The target is endonuclease YncB, a thermonuclease-family protein from Rhodobacterales.

Target sequence: MLPAFLLVLLGLWLYDPDTLKQATARVQTSTVQSVDPNRMTVVDGDTVRLAGETIRLVGFDTPETYRAQCNAERARGDAATERLRELLARASSARLAYLPRRDQYGRDLAQLMLDGQDVADVMVGEGLARRYSGGQRQSWC

Starting binder sequence: DLEEVKRLIDEMKKTLKTGKGKNVRLNWKGYKILVILEKSDKEDEVNVYLLPFSEDVTLEVFKQLVEDLKKLKAFDFDVEYN

Structure prediction before any mutation:
Amino acid sequence: MLPAFLLVLLGLWLYDPDTLKQATARVQTSTVQSVDPNRMTVVDGDTVRLAGETIRLVGFDTPETYRAQCNAERARGDAATERLRELLARASSARLAYLPRRDQYGRDLAQLMLDGQDVADVMVGEGLARRYSGGQRQSWC
Amino acid sequence: DLEEVKRLIDEMKKTLKTGKGKNVRLNWKGYKILVILEKSDKEDEVNVYLLPFSEDVTLEVFKQLVEDLKKLKAFDFDVEYN
Repeated sequence: MLPAFLLVLLGLWLYDPDTLKQATARVQTSTVQSVDPNRMTVVDGDTVRLAGETIRLVGFDTPETYRAQCNAERARGDAATERLRELLARASSARLAYLPRRDQYGRDLAQLMLDGQDVADVMVGEGLARRYSGGQRQSWC
Repeated sequence: DLEEVKRLIDEMKKTLKTGKGKNVRLNWKGYKILVILEKSDKEDEVNVYLLPFSEDVTLEVFKQLVEDLKKLKAFDFDVEYN
């Protein structure tokens, strides 16, 4: 029989909020869909549409077209948009890997691979896009 | 590889601390995996999305990666495959 004093001291010692905390990693896999590249339409350089759903392509950011802040941004955004159309037109196969959530605008979020190549790598490597992981977007002006 | 797993753990800790998401490109045991990190709405939780970056990345590859991450004991893991 432990005295009540010892049980209280043991409880206080065990009840340290900092020693009981450990952060959680919530891990989820993507949902993968093979698609015919011809069934996707381009909205702009980092956004496509498939079966009525708008998909933001993850991993990169392209200049705006409609909402461009300067003529240089609009011209770059138009070039990125046209290049994505060309990539889709030439591709034999496409894979979308969807995140299990939508962005704040209600768009699907997905990685797009064309013929085994990540579109983000192609667009960034050609100087048409920047690597992007979220947060504040850099000006194109 | 242990260095790639440690690097991912470090990025997960940074995401938790700063609240800023990041896309991490792993080359782990010859598999190319895209990992998307973001801070959860819950206190002390980070979301980790695993995407295949190469065609040889299967669900079993993801399971093996998660088991290697668990071995470092830096986080509690809540895992949903699919």

All structures and binding effects here are computed rather than measured, so they may be mistaken.

Quick sanity check on F62Y, D76E and Y81R together: gain, loss, or wash? Binder Phe62 rests on target Thr29, which Tyr81 only grazes, and Asp76 hydrogen-bonds to target Gln22. The prediction is a loss. Tyr62 adds a hydrogen bond to the backbone of target Ser30, but Glu76 gives up the Gln22 bond and Arg81 finds no steady partner. Binder Leu50 and Leu51 also lose contacts with Ser30. These losses may outweigh the additions, and the starting design remains the parent sequence.

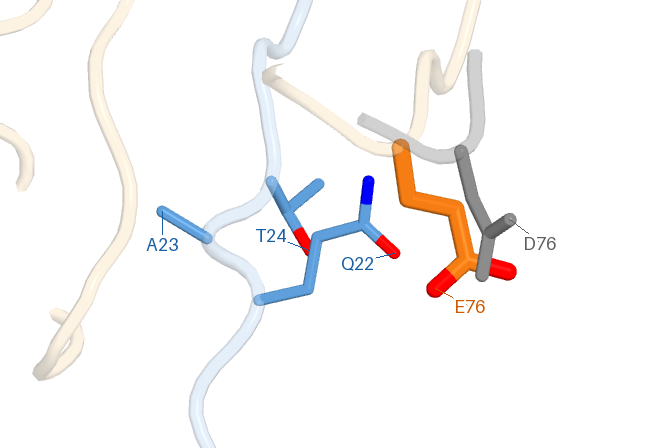
D76E beside target Gln22, Ala23 and Thr24, with the old side chain gray, the new one orange and target residues blue. The close-ups each come from a single predicted structure, whose polar contacts are dashed; some don't hold up in repeat predictions, and the text doesn't count them.

Is the E43L, L51M, N82L variant affinity-enhancing, affinity-reducing, or neutral? Binder Glu43 has no steady contact, Leu51 lies against target Ser30, Ala97 and Leu99, and Asn82 bonds through its backbone to target Thr29. It is predicted to be affinity-reducing and is dropped. Leu43 still has no partner, while Met51 also reaches target Gln111 and Leu82 reaches target Pro100. The added contacts do not explain the decline.

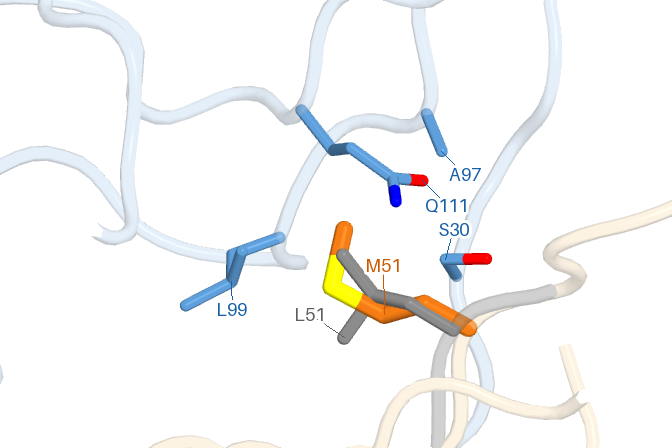
L51M among target Ser30, Ala97, Leu99 and Gln111.

How would you describe the impact of G21H, K22Q and Y81N on binding? Binder Gly21 and Lys22 skim target Ser133, and Tyr81 skims target Thr29. Negative, the prediction says, so the parent sequence stays. His21 settles against Ser133, but Gln22 loses touch and Asn81 remains marginal. The backbone bonds from binder Asn23 to Ser133 and from binder Glu80 to Thr29 disappear, which may cost more than a new salt bridge between Glu80 and target Arg26 returns.

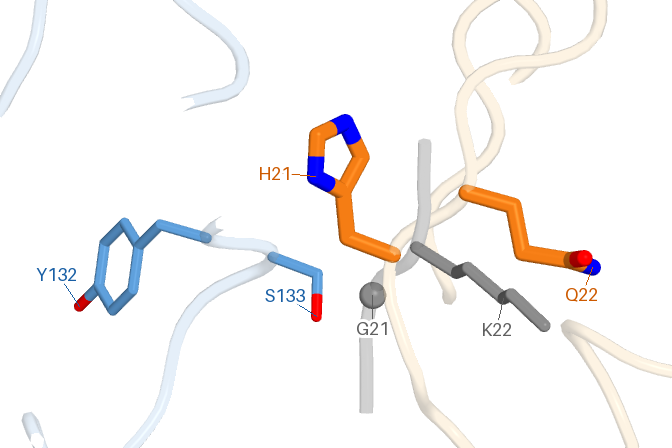
G21H and K22Q near target Tyr132 and Ser133.

Binder Glu80 pairs backbone to backbone with target Val27 and Thr29, and Tyr81 brushes Thr29. Are E80L and Y81T a gain, a loss, or a wash? A computed loss, and neither is kept. Leu80 leans on target Gln28 and holds Val27, but Thr81 has no steady contact, and binder residues 80 and 82 both release Thr29. The end of this binder strand seems to be peeling away.

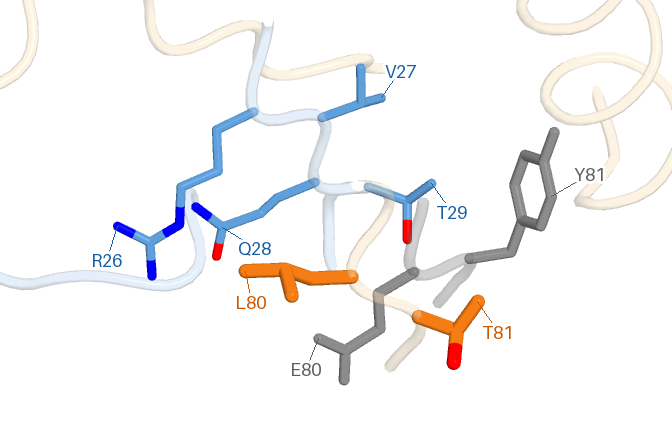
E80L and Y81T along target Arg26, Val27, Gln28 and Thr29.

Binder Asn23 bonds through its backbone to target Ser133, Phe53 lies against target Gln111 and Asp118, and Tyr81 hardly meets target Thr29. How would you classify N23E, F53K and Y81F? Affinity-enhancing, as modelled. Lys53 forms salt bridges with target Asp118 and Asp121, Glu23 hydrogen-bonds to the backbone of target Gly59, and Phe81 sits against Thr29. A positive charge plausibly suits that acidic patch better than an aromatic ring, although the three swaps share the credit. This variant becomes the parent sequence.

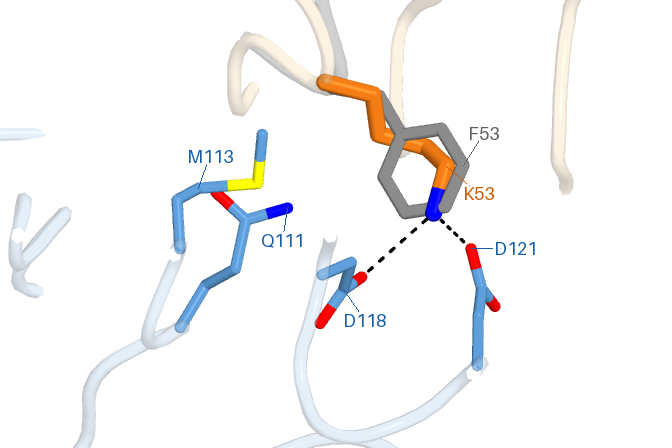
F53K with target Gln111, Met113, Asp118 and Asp121.

What impact do K22Q and P52Q have? Binder Lys22 grazes target Ser133, while Pro52 rests on target Val32 and bonds through its backbone to target Gln111. Most likely negative, by prediction, so both are dropped. Gln22 stays peripheral, and Gln52 trades the Val32 contact for a hydrogen bond to target Arg95. Binder Gly21 also loses its bond to Ser133. Proline's rigid, nonpolar ring may suit the surface at Val32 better than a flexible amide.

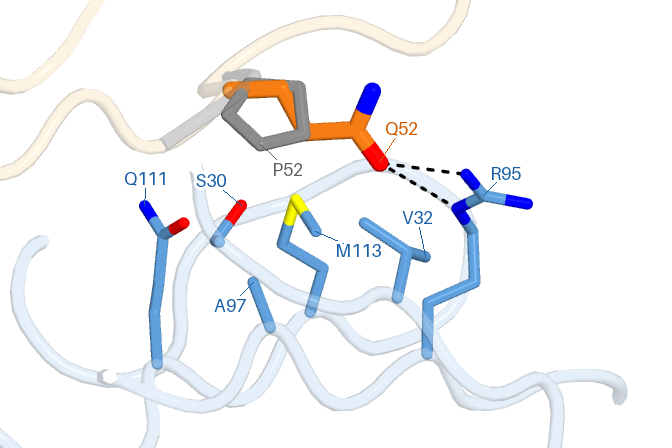
P52Q among target Ser30, Val32, Arg95, Ala97, Gln111 and Met113.

Gain, loss, or wash for G21P and E55D? Binder Gly21 bonds through its backbone to target Ser133, and Glu55 only brushes target Arg95. A predicted gain. Pro21 nestles against target Gly134, and the shorter Asp55 forms a salt bridge with Arg95. Proline may steady its loop while aspartate places the charge better, but their effects are not separated. Both swaps join the parent sequence.

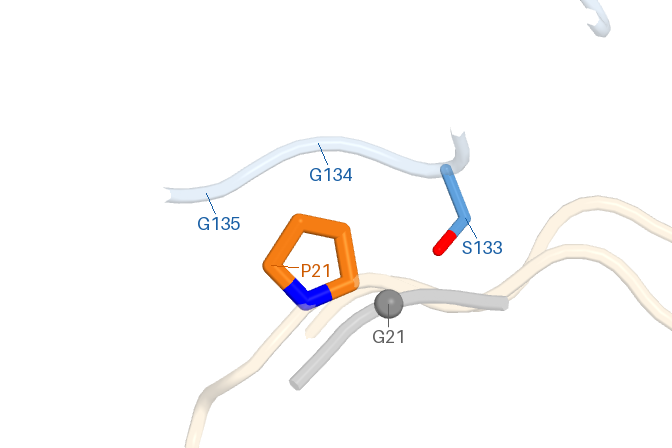
G21P beside target Ser133, Gly134 and Gly135.

Would you class L50Q with E80N as enhancing, reducing, or neutral? Binder Leu50 rests on target Val27 and makes backbone bonds to target Gln28 and Ser30, while Glu80 pairs with target Val27 and Thr29. Predicted affinity falls sharply, and the variant is discarded. Gln50 still meets Val27 but loses a bond to Ser30, and binder residues 80 and 82 let go of Thr29. A polar amide is probably a poor neighbor for the nonpolar Val27.

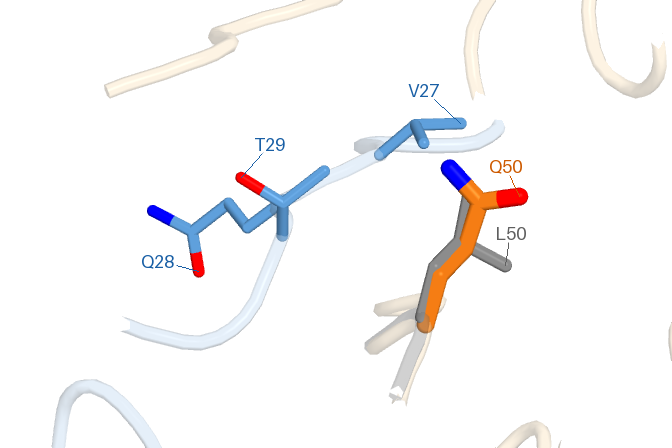
L50Q next to target Val27, Gln28 and Thr29.

Binder Asp44 pairs with the backbone of target Thr24, Asp55 bridges to target Arg95, and Asp78 pairs with target Ala25 and Val27. How do D44N, D55Q and D78Q affect binding? Negligibly, in the model, so the parent sequence stands. Asn44 keeps the same contacts and Gln55 loses the salt bridge, while Gln78 reaches Thr24 and hydrogen-bonds to target Arg26. The changes may cancel, or the Arg95 bridge may contribute little.

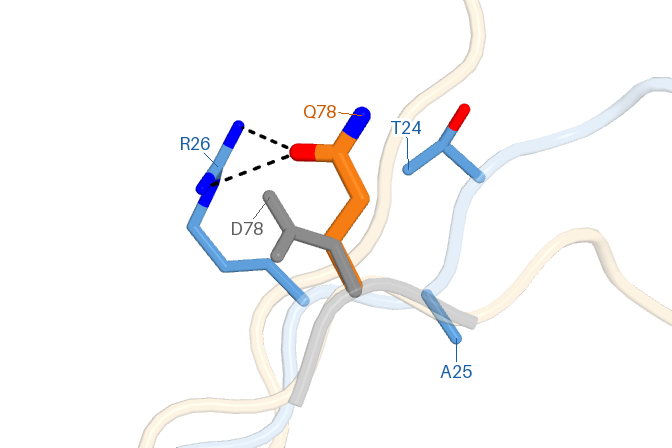
D78Q beside target Thr24, Ala25 and Arg26.

Binder Ile36 lies against target Val58 and Leu99, Glu38 forms a salt bridge with target Arg101, and Phe81 rests on target Thr29. Quick check on I36D, E38R and F81H: gain, loss, or wash? A large predicted loss, with nothing carried forward. His81 keeps its contact. Asp36 bridges to Arg101 but abandons the hydrophobic patch, and Arg38 puts a positive charge beside Arg101. Lost nonpolar contact and charge repulsion are both likely costs.

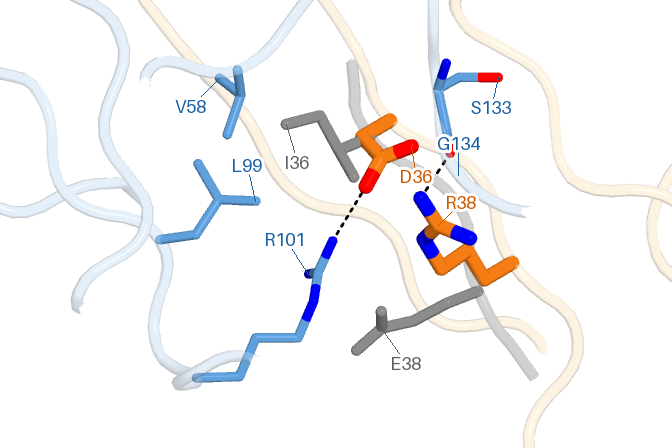
I36D and E38R near target Val58, Leu99, Arg101, Ser133 and Gly134.

How would you classify P21M with L51M? Binder Pro21 sits against target Gly134, and Leu51 against target Ser30, Leu99 and Gln111. Strongly affinity-reducing, by prediction, so the parent sequence is unchanged. Met51 adds target Ala97, but Met21 only skims its surroundings. Binder Ile36 loses target Val58, and Glu80 loses its bond to target Thr29. Flexible methionines may hold the interface less precisely, though Met51 is never tested alone.

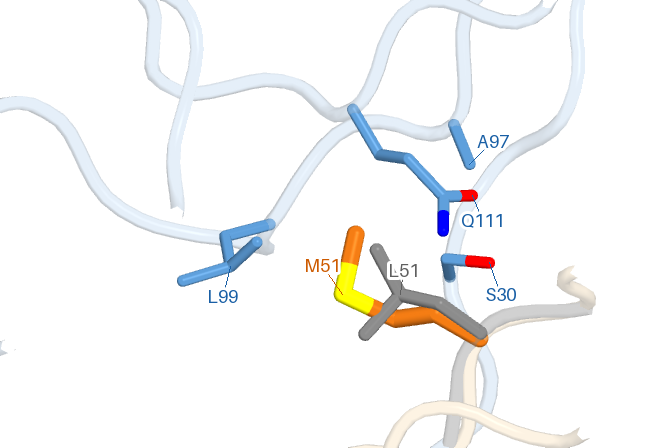
L51M with target Ser30, Ala97, Leu99 and Gln111.

What is the impact of F62E, A74I and E80D? Binder Phe62 rests on target Thr29, Ala74 grazes target Gln22, and Glu80 pairs with target Val27 and Thr29. The computed effect is negligible, and the swaps are not kept. Ile74 stays marginal, Glu62 scarcely reaches Thr29, and binder residues 80 and 82 lose their bonds to it. Binder Val66 gains contact with Val27, which might compensate. Losing the Thr29 bonds is evidently not always costly in these predictions.

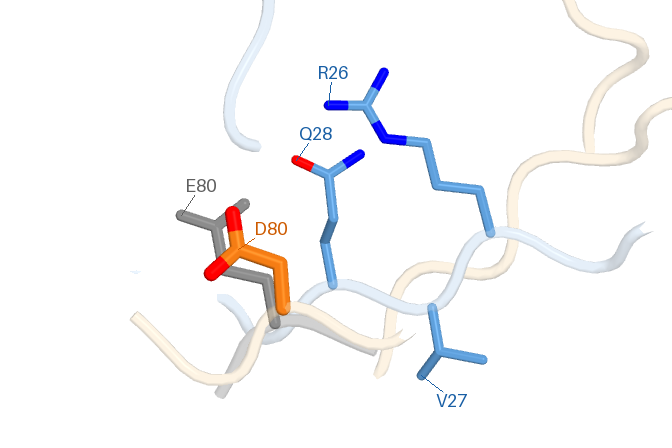
E80D beside target Arg26, Val27 and Gln28.

Binder Arg25 lies against target Arg131 despite their like charges, Glu38 bridges to target Arg101, and Asp78 pairs with target Ala25 and Val27. Are R25W, E38Q and D78M a gain, a loss, or a wash? A heavy loss is predicted, and all are dropped. Trp25 finds no steady partner, Gln38 reduces the salt bridge to a hydrogen bond, and Met78 lies across target Thr24 and Arg26. The bonds from binder residues 80 and 82 to target Thr29 also vanish. Removing two acids from near target arginines may be part of the cost.

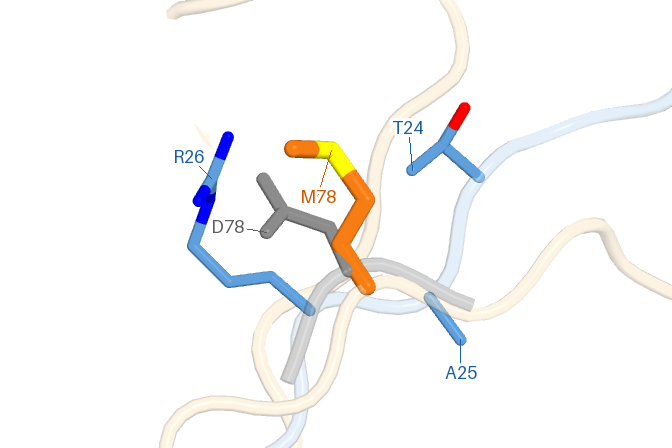
D78M against target Thr24, Ala25 and Arg26.

Binder Glu80 and Asn82 both hydrogen-bond to target Thr29. Is the E80N, N82Q variant enhancing, reducing, or neutral? Its predicted affinity is reduced, so the parent sequence stays. Asn80 pairs only with target Val27, and Gln82 merely brushes Thr29. Asp80 loses similar bonds in a neutral variant, so the missing negative charge near target Arg26 may matter here too.

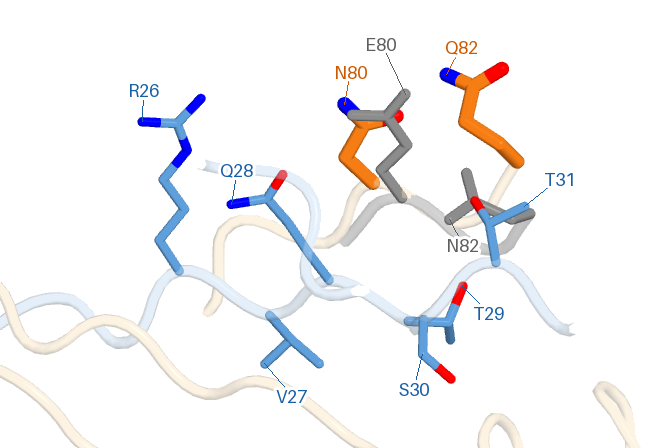
E80N and N82Q along the target strand from Arg26 to Thr31.

How would you describe the impact of K6E, F62Y and D78E? Binder Lys6 has no steady target contact, Phe62 rests on target Thr29, and Asp78 pairs with target Ala25 and Val27. Positive, the prediction suggests. Glu6 remains without a partner and Tyr62 keeps Thr29, while Glu78 extends over target Thr24 and Arg26. Gln78 and Met78 also reach there in variants that do not improve, so length combined with negative charge may be what helps, though no swap is isolated. All three enter the parent sequence.

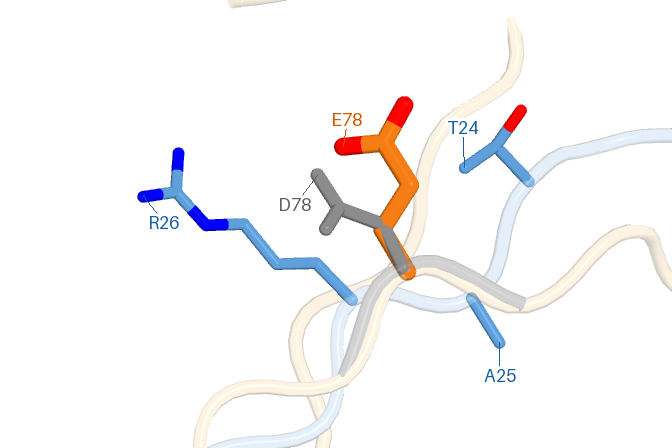
D78E with target Thr24, Ala25 and Arg26.

Gain, loss, or wash for I36F, V48Y and N82Q? Binder Ile36 meets target Val58 and Leu99, Val48 rests on target Val27, and Asn82 bonds to target Thr29. A steep computed loss, so the variant is set aside. Phe36 keeps the same partners, Tyr48 spreads onto target Ala25 and Arg26, and Gln82 reaches target Thr31. Binder Glu23, however, loses target Gly59. The bulky rings may crowd the interface and shift its edges.

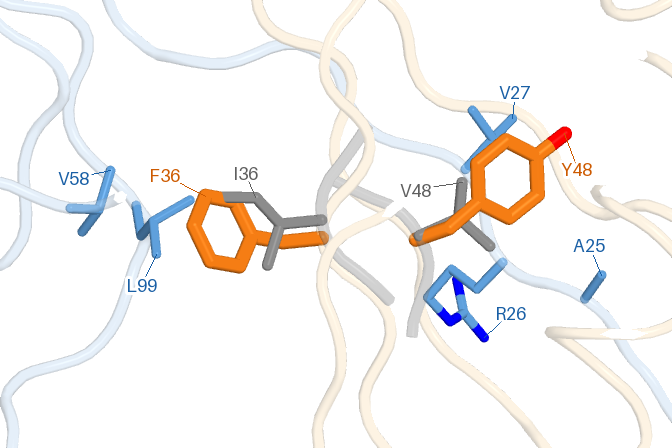
V48Y and I36F with target Ala25, Arg26, Val27, Val58 and Leu99.

Binder Leu34 grazes target Gln111, Tyr62 rests on target Thr29, and Glu80 now bridges to target Arg26. How would you classify L34M, Y62V and E80H? Affinity-reducing, as predicted by the model, and none is kept. Met34 stays marginal and Val62 scarcely reaches Thr29. His80 keeps the backbone pairing and touches Arg26 and target Gln28, but the salt bridge is gone, again suggesting that an acid suits this position.

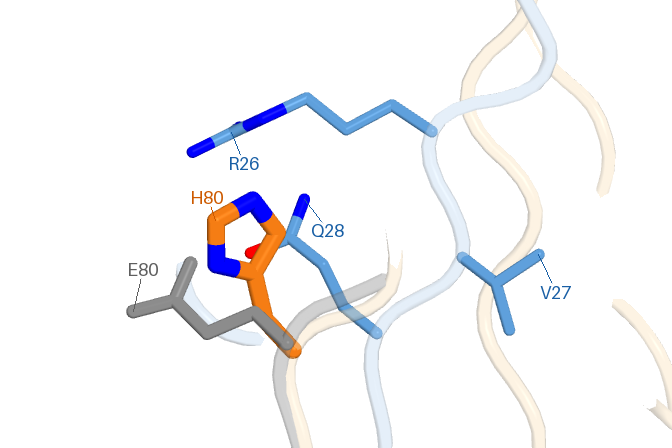
E80H beside target Arg26, Val27 and Gln28.

The best design overall carries K6E, G21P, N23E, F53K, E55D, F62Y, D78E and Y81F, and is predicted to bind far better than the start, with a confidently modelled interface.

Final binder sequence: DLEEVERLIDEMKKTLKTGKPKEVRLNWKGYKILVILEKSDKEDEVNVYLLPKSDDVTLEVYKQLVEDLKKLKAFDFEVEFN

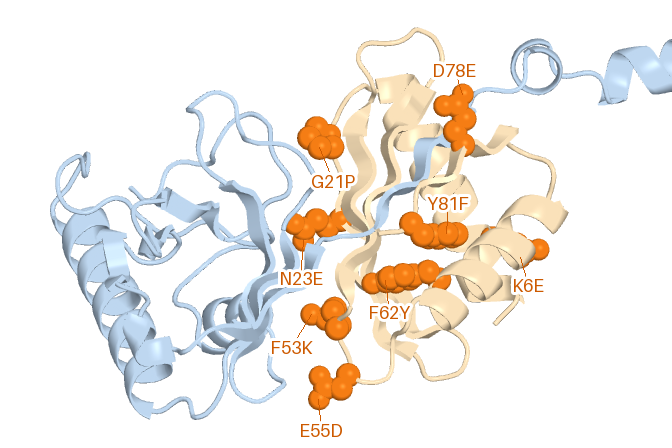
The final complex, with the target pale blue, the binder pale orange and side chains that differ from the start as orange spheres.

The predictions favor a binder that pairs backbones with the target strand from Ala23 to Ser30, using binder residues 44 to 50 and 76 to 82. They favor compact nonpolar side chains at the center: binder Val48 and Leu50 on target Val27, Ile36 on target Val58 and Leu99, Leu51 on Leu99, and Pro52 on target Val32. Binder Phe81 fits against target Thr29, and Pro21 beside target Gly134.

Around that center, they favor complementary charges: binder Glu38 for target Arg101, Lys53 for target Asp118 and Asp121, Glu78 and Glu80 near target Arg26, and, less certainly, Asp55 for target Arg95. Binder Glu23 adds a hydrogen bond to target Gly59.

They disfavor acid or aromatic replacements at binder position 36, a bulky ring at 48, an amide at 50, methionine at 51, and loss of the acid at 38 or 80. Because swaps come in groups, these preferences are inferences, and extra contacts alone do not ensure better predicted binding.